# Shaping a minibinder against ribosomal protein L5

On a strand of ribosomal protein L5 from diatoms (Bacillariophyta) sits a leucine that offers a partner two kinds of grip: a greasy side chain to nestle against and a backbone available for hydrogen bonds. A 69-residue minibinder was modelled against the surface around it, then changed round by round. All structures and outcomes here were computed from predictions of the interface, not measured.

Target sequence: MNFIEKFYSKTLKYDLINKFLYKNTKTIPQIEKIILNFGCKTSDLKTLSTSALALELITNQKSTLTLTKHNNVLLKIRKGHPVGCKVTLRKKKSFAFLTKMLIDIFPKLKNFEGLKTSKKMKENIFSYELVDTFSFQELEENYYLFNNLRNLHVTIVMTSKKKEELQFIFNSIKIPFEKK

Starting binder: GEEKLSEEIVETIQEAAGYLIALHAEIRKNQPEFKFSVNFEAEDGQLLAYLDENGRLYLFSLDDDDDDN

A model of the two together, with the target as the first chain:
């Protein structure tokens, strides 16, 4: 059992109950999923393929490449155009990734002033972008394969219904938000 | 009606599969137990293809999605 999972089950869950007074234990916020995504602004299929491999190395879970199925005349996109690749982490794998971010990745970031919270946090969703993907040791060890990766987009989806609940959870687990 | 994937989609999937097979082989030089497989999906979640860990590519039909008629 990883540190964040243990902290949630033994401490944070009860802190939530005391602060927000839930009527039903099923309404106590939990992690629904964490979505990792490398977007593709261009049709560079080679880079997208390396992104899929990178996601599997980071998470130990199969990734998914997404393609267009229809022509989009307005955007001048033909069918079969690469859109991106992603992996969706749930349950224990979501906790494992969050622990890795907090313990291994965020402390390694150079010139890191914290995650911005402006328009990226809603009642149940928080998203951020990681520019320095070589903070992951799995990728650094294979630098010659992964030197063209784009920024990693991370989306944390919770079952919370209020922004205050989400803010409380993230402050409690010490997600490093930018001050100000 | 059910229809084959278009040539454009198949060519893209085959090209991506080639890159993935080559990348998998590179990683296996130092990690011979490493296994890698990939789903190819449409934006709506429809499974288009699957590349297994042995480099075999499986192509699937589209459901009622034939814009060429």

That leucine was the target's L67. The binder's first strand paired with the target backbone from S63 to L67, while its first helix lay across the target's L45, S49 and L53 and reached L145. Each round altered the current lead, beginning with this design.

## Round 1: A16L

A16, on the binder's first helix, touched only the target's L45. The binder bearing A16L outperformed the starting design in the predictions and became the current lead. Leucine kept that contact and also reached the target's L48, probably filling hydrophobic space that alanine's lone methyl group had left open.

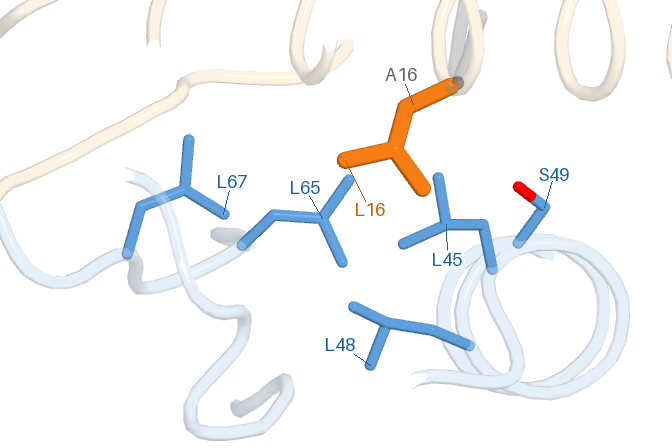
A16L near target L45, L48 and L67, with the old side chain gray, the new one orange and target residues blue. Here and below, any dashes link polar atoms that lie close in one sampled model; the text goes by what most predictions agree on, which may be fewer bonds.

## Round 2: N39D

In the binder's first strand, N39 rested on target T64 and paired with the backbone of S63 and L65. With N39D, predicted binding was essentially unchanged, so the lead stayed. Aspartate preserved the pairing and formed a salt bridge with target K62, but lost the T64 contact, perhaps an even trade.

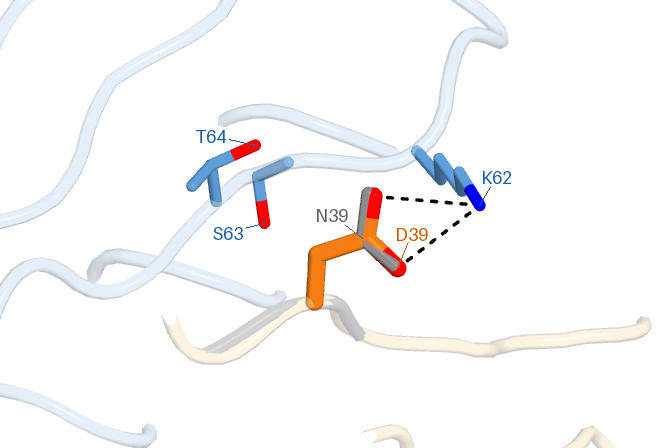
N39D beside target K62, S63 and T64.

## Round 3: V38Q

The binder's neighbouring V38 leaned on target L65. The V38Q change seemed to do nothing in the model and was set aside. Glutamine still met L65 and added a hydrogen bond to the target's S63 backbone. Such bonds often gain little, because they replace bonds to water.

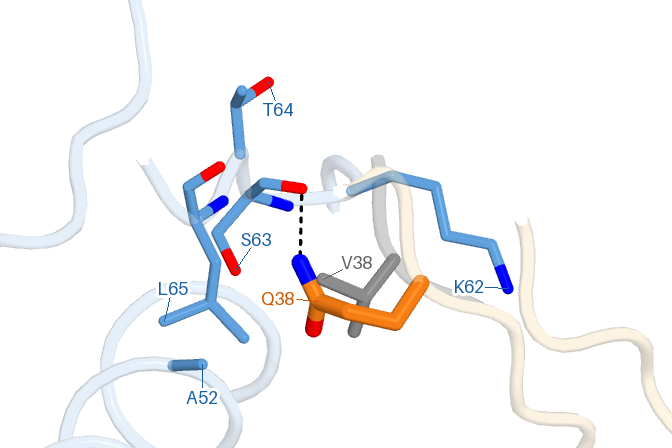
V38Q with target A52, S63 and L65.

## Round 4: Y19D

Y19, midway along the binder helix, lay against target L45 and K46. The binder bearing Y19D was predicted to underperform the current lead and was dropped. Aspartate only grazed those residues and target S49. A short, charged side chain probably could not replace the broad ring covering the leucine and the lysine's hydrocarbon stem.

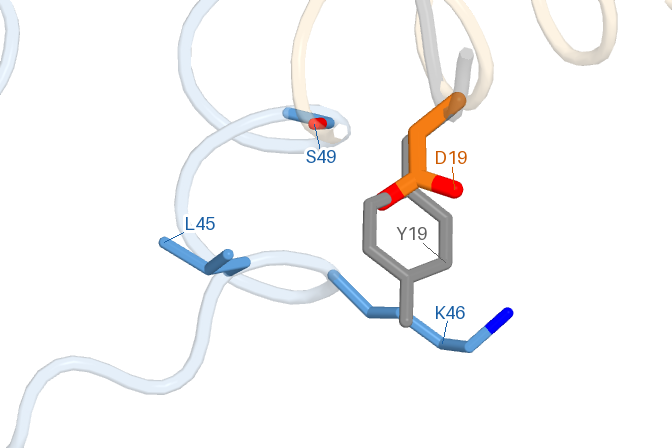
Y19D facing target L45, K46 and S49.

## Round 5: E43Q

E43, in the loop after the binder's first strand, touched target T68 and V83 and shared a backbone hydrogen bond with L67. E43Q made no real difference to modelled binding and was not kept. Glutamine retained the bond and V83 while trading T68 for target T66, suggesting that the negative charge was dispensable.

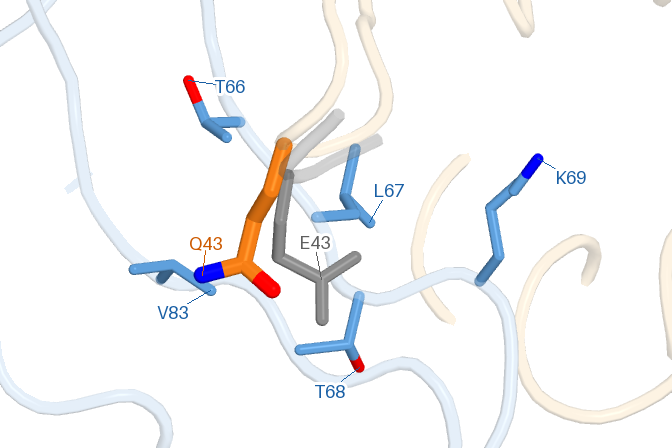
E43Q among target T66, L67, T68 and V83.

## Round 6: I13K and E26R

On the binder helix, I13 contacted target L67, while E26 touched target Y144 and L145 and hydrogen-bonded to the tyrosine. Together, I13K and E26R seemed to hurt predicted binding badly and were discarded. The model could not place this binder reliably, leaving no new contacts to interpret. Putting a charge against L67 may have been costly, but either change could have been responsible.

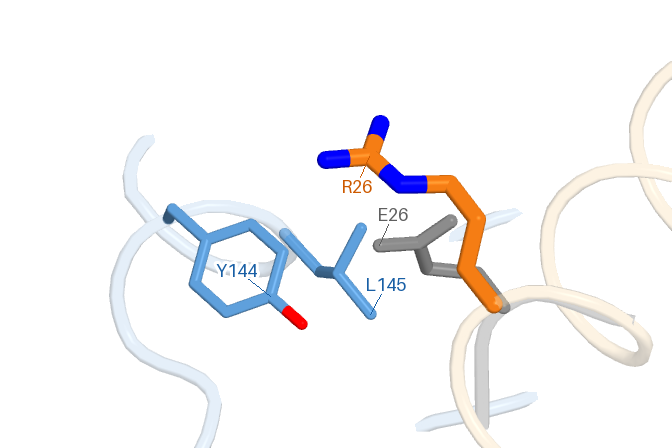
E26R with target Y144 and L145.

## Round 7: N30R and F36G

The binder's N30, at the end of the helix, only brushed target N142 and Y144. Its F36, in the following loop, sat on target A52, L53 and E56. The binder bearing N30R and F36G outperformed the current lead in the computation, and both changes were carried forward alongside A16L.

Arginine scarcely reached target E141 and N142, while glycine's backbone hydrogen-bonded to target E56. Elsewhere, binder L20 gained contact with target L53, binder I27 with target L57, and binder N39 bonded to target K62. Replacing the bulky ring with flexible glycine may have let the loop and helix settle, though this round could not separate the two changes.

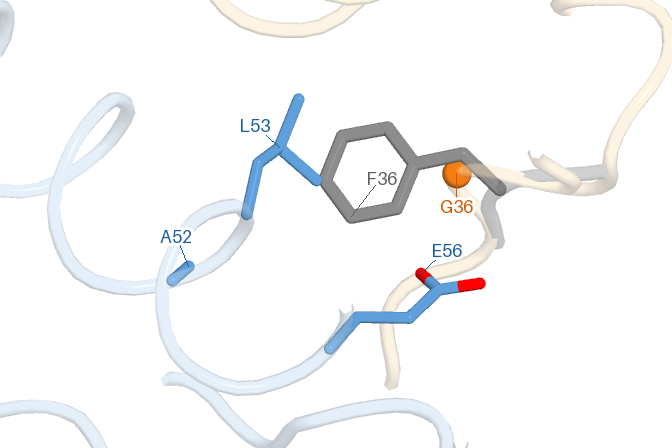
F36G beside target A52, L53 and E56.

## Round 8: F40L and E43L

F40, on the binder's first strand, covered target L65 and L67, and binder E43 met target L67, T68 and V83. F40L with E43L weakened predicted binding, so the lead stood. L40 touched the same two leucines, and L43 kept the backbone bond and V83 while shifting from T68 to target T66. Such similar contacts did not explain the loss.

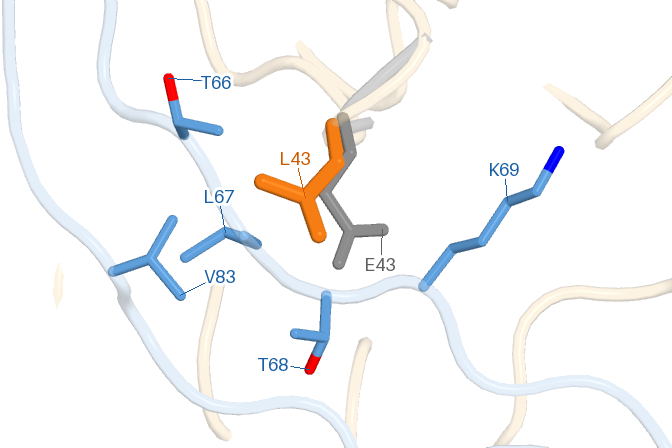
E43L near target T66, L67, T68 and V83.

## Round 9: E43H

Binder E43, with its contacts to target T68 and V83, was next replaced alone. The E43H change seemed to have no effect on the prediction and was left behind. Histidine held only the backbone bond to target L67, which suggested that the packing here contributed little.

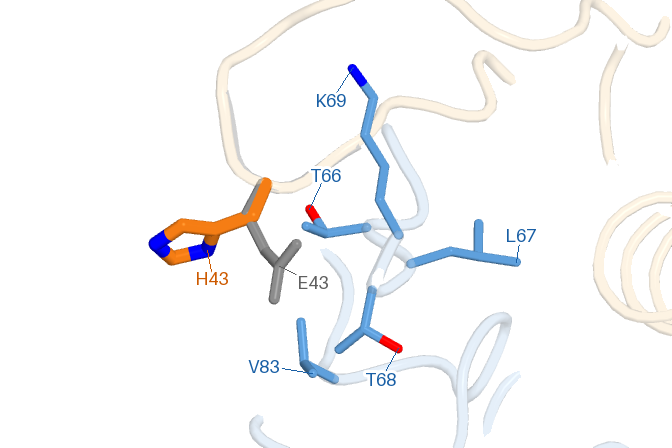
E43H with target L67, T68 and V83.

## Round 10: L23I and H24M

In the binder helix, L23 rested on target T50 and L53, and H24 hardly reached L53. The binder bearing L23I and H24M was predicted to perform like the current lead, which stayed. Isoleucine added target S49, and methionine settled against L53. Binder T12 and L16 lost contact with target L45 and L48 respectively, possibly cancelling the gains.

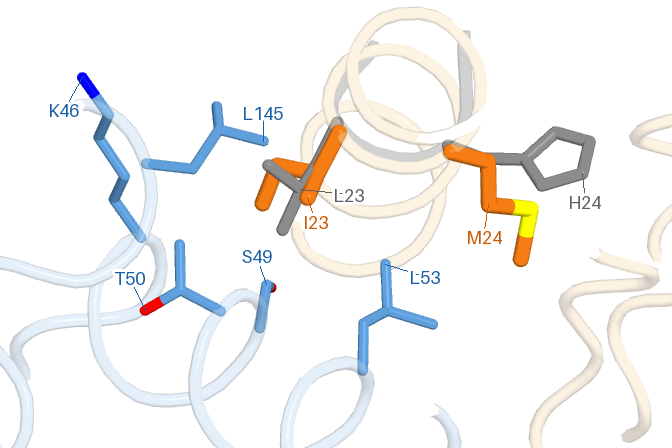
L23I and H24M opposite target S49, T50 and L53.

## Round 11: I27L and L48F

The binder's helical I27 nestled among target L53, L57 and F146, while its own L48, on the second strand, touched target L67. I27L with L48F made computed binding far worse, and neither was kept. L27 no longer reached F146, and F48 found no lasting hold on the target. Altered branching at 27 or extra bulk at 48 may have spoiled the fit, even though both stayed hydrophobic.

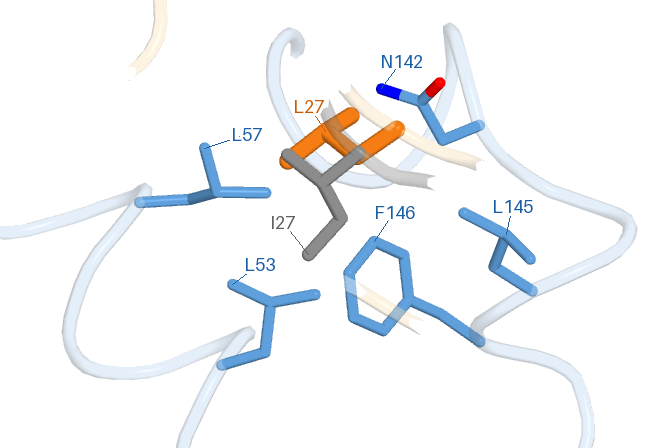
I27L among target L53, L57 and F146.

## Round 12: A42L

A42, closing the binder's first strand, touched target K69. The A42L change seemed to do nothing for predicted binding and was passed over. Leucine met only the same lysine, so its extra carbons apparently found no pocket to fill.

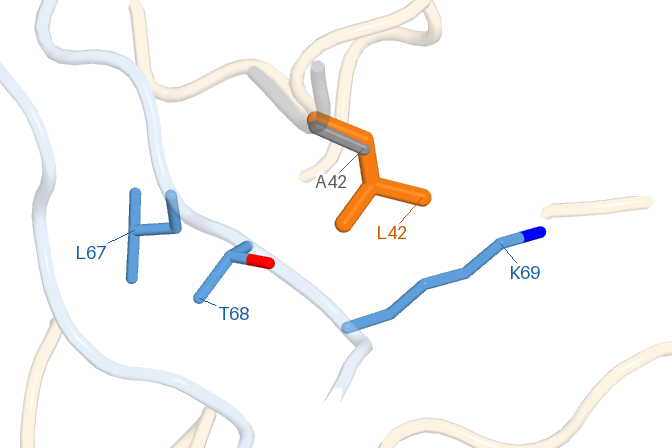
A42L beside target L67, T68 and K69.

## Round 13: L23F

This change put a ring in place of binder L23, which lay on target T50 and L53. The binder bearing L23F matched the current lead in the model without replacing it. Phenylalanine spread over target K46, S49, T50 and L145 but gave up L53, seemingly exchanging one useful patch for another.

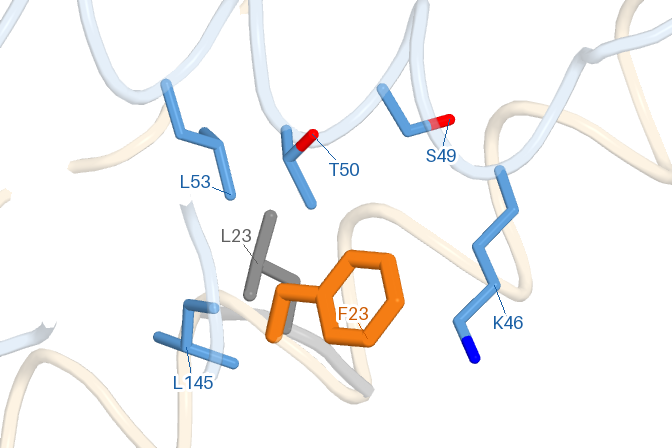
L23F with target K46, S49, T50, L53 and L145.

## Round 14: L20K and Y50L

L20, on the binder helix, pressed against target S49 and L53, while Y50, on its second strand, skimmed target K62. L20K with Y50L sharply weakened predicted binding, and the pair was dropped. Lysine kept L53 and formed a salt bridge with target E56, whereas L50 made no consistent contact. Burying a charge may have cost more than the bridge returned, although losing the tyrosine could also have mattered.

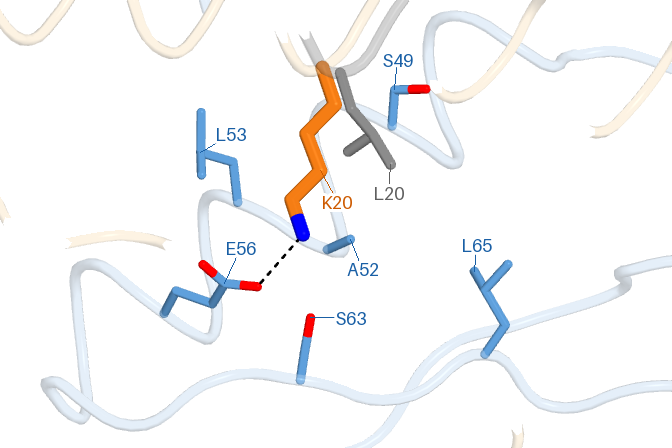
L20K near target S49, L53 and E56.

## Round 15: I13Y and E43D

Binder I13 leaned on target L67, and binder E43 bonded to that residue's backbone while touching target T68 and V83. The I13Y and E43D changes seemed neutral in the prediction, leaving the lead in place. Tyrosine kept L67 and hydrogen-bonded to the backbone of target G80, while aspartate retained only its backbone bond. Preserving both holds on L67 may have been enough.

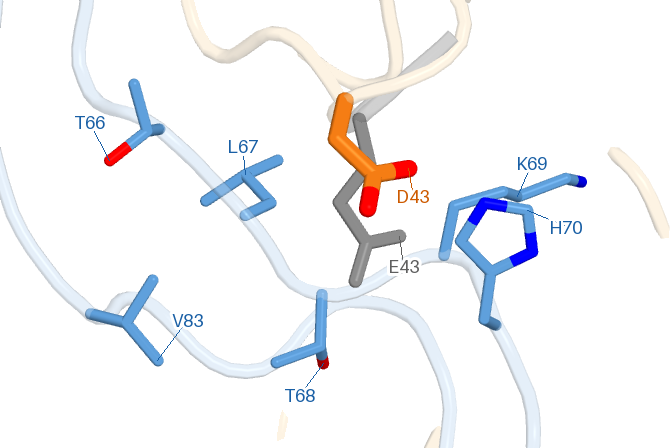
E43D alongside target L67, T68 and V83.

## Round 16: E41D

E41, in the binder's first strand, touched target T64 and paired with the backbone of L65 and L67. The binder bearing E41D performed like the current lead in the computation and was not adopted. Aspartate kept all of these contacts, probably because strand pairing depends little on side-chain length.

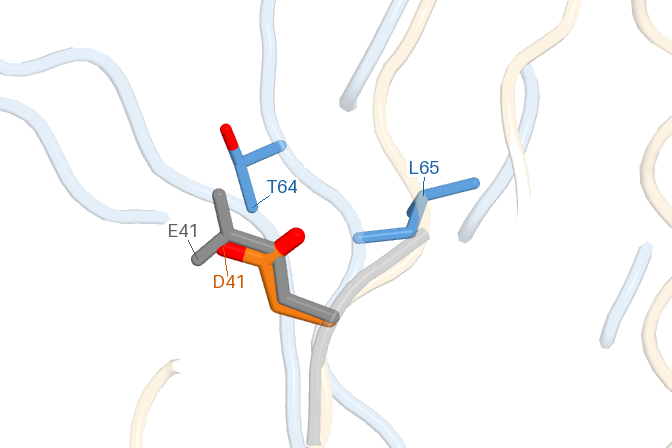
E41D beside target T64 and L65.

## Round 17: R30N and Q31F

Where the binder helix gave way to a loop, R30 hovered near target E141 and N142, and Q31 near target L57 and N142. R30N with Q31F left expected binding about the same, and the lead held. Asparagine hydrogen-bonded to N142, and phenylalanine met target L57 and E138. Losing the arginine at no net cost hinted that F36G mattered more in round 7, though Q31F could have masked a loss.

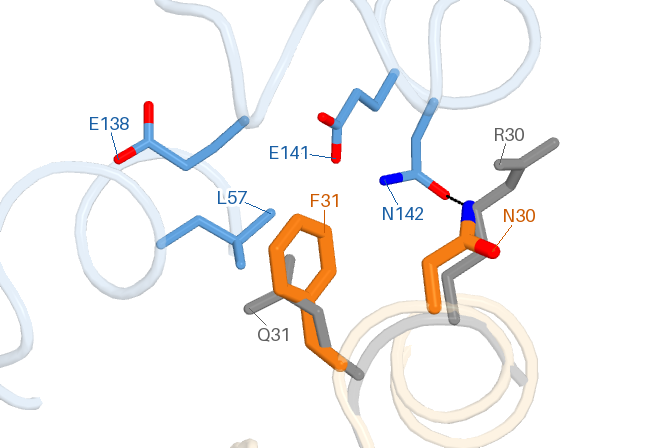
Q31F and R30N with target L57, E138, E141 and N142.

## Round 18: Q31Y and F40I

Binder Q31 made only glancing contact with target L57 and N142, while binder F40 covered target L65 and L67. The Q31Y and F40I changes seemed to do nothing overall in the model and were not retained. Tyrosine lay on L57 and hydrogen-bonded to target E141, and isoleucine kept both leucines. Binder I27 and L48 lost touch with target L57 and L67 respectively, perhaps offsetting the additions.

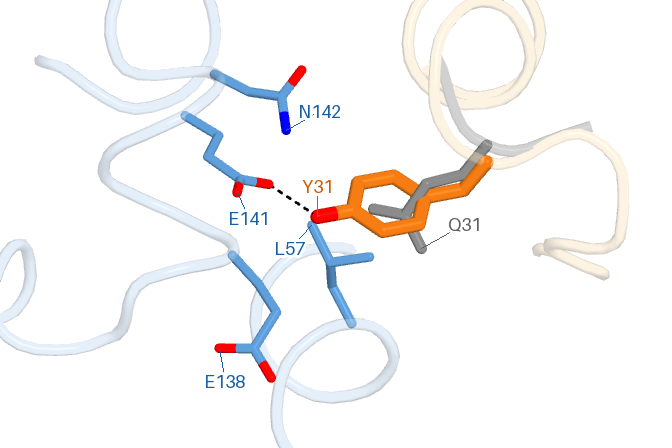
Q31Y near target L57, E141 and N142.

## What this target wants

The best design was the lead from round 7, carrying A16L, N30R and F36G. It was predicted to bind far better than the start, with a confidently modelled interface.

Final binder: GEEKLSEEIVETIQELAGYLIALHAEIRKRQPEFKGSVNFEAEDGQLLAYLDENGRLYLFSLDDDDDDN

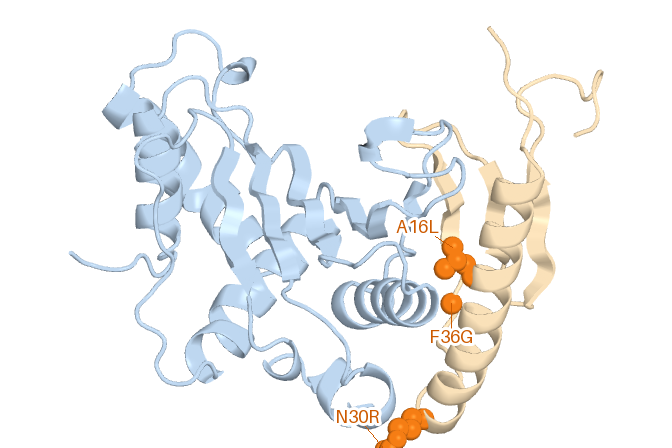
The final complex, with the target pale blue, the binder pale orange and side chains that differ from the start as orange spheres.

The predictions favored a hydrophobic helix face on the binder. Leucine at 16, reaching target L45 and L48, was the one gain traced to a single change, and tyrosine at 19 covered target L45 and K46 where aspartate could not. Binder L20, L23 and I27 surrounded target L53, with position 23 accepting other large hydrophobic residues. In the loop beyond, glycine at 36 accompanied closer helix packing, though it was never tested alone.

The other anchor was backbone pairing from binder positions 39, 41 and 43 to target S63, L65 and L67, with a hydrophobic residue at 40 covering the two leucines. Polar replacements along this stretch were tolerated, but extra side-chain hydrogen bonds and salt bridges brought no predicted gain.

Above all, the predictions favored keeping charge off the helix's hydrophobic face: every design with a charge at 13, 19 or 20 fared worse, although only Y19D was tested by itself. They also counted against I27L with L48F, and F40L with E43L, suggesting that a greasy side chain still needs a suitable shape and setting.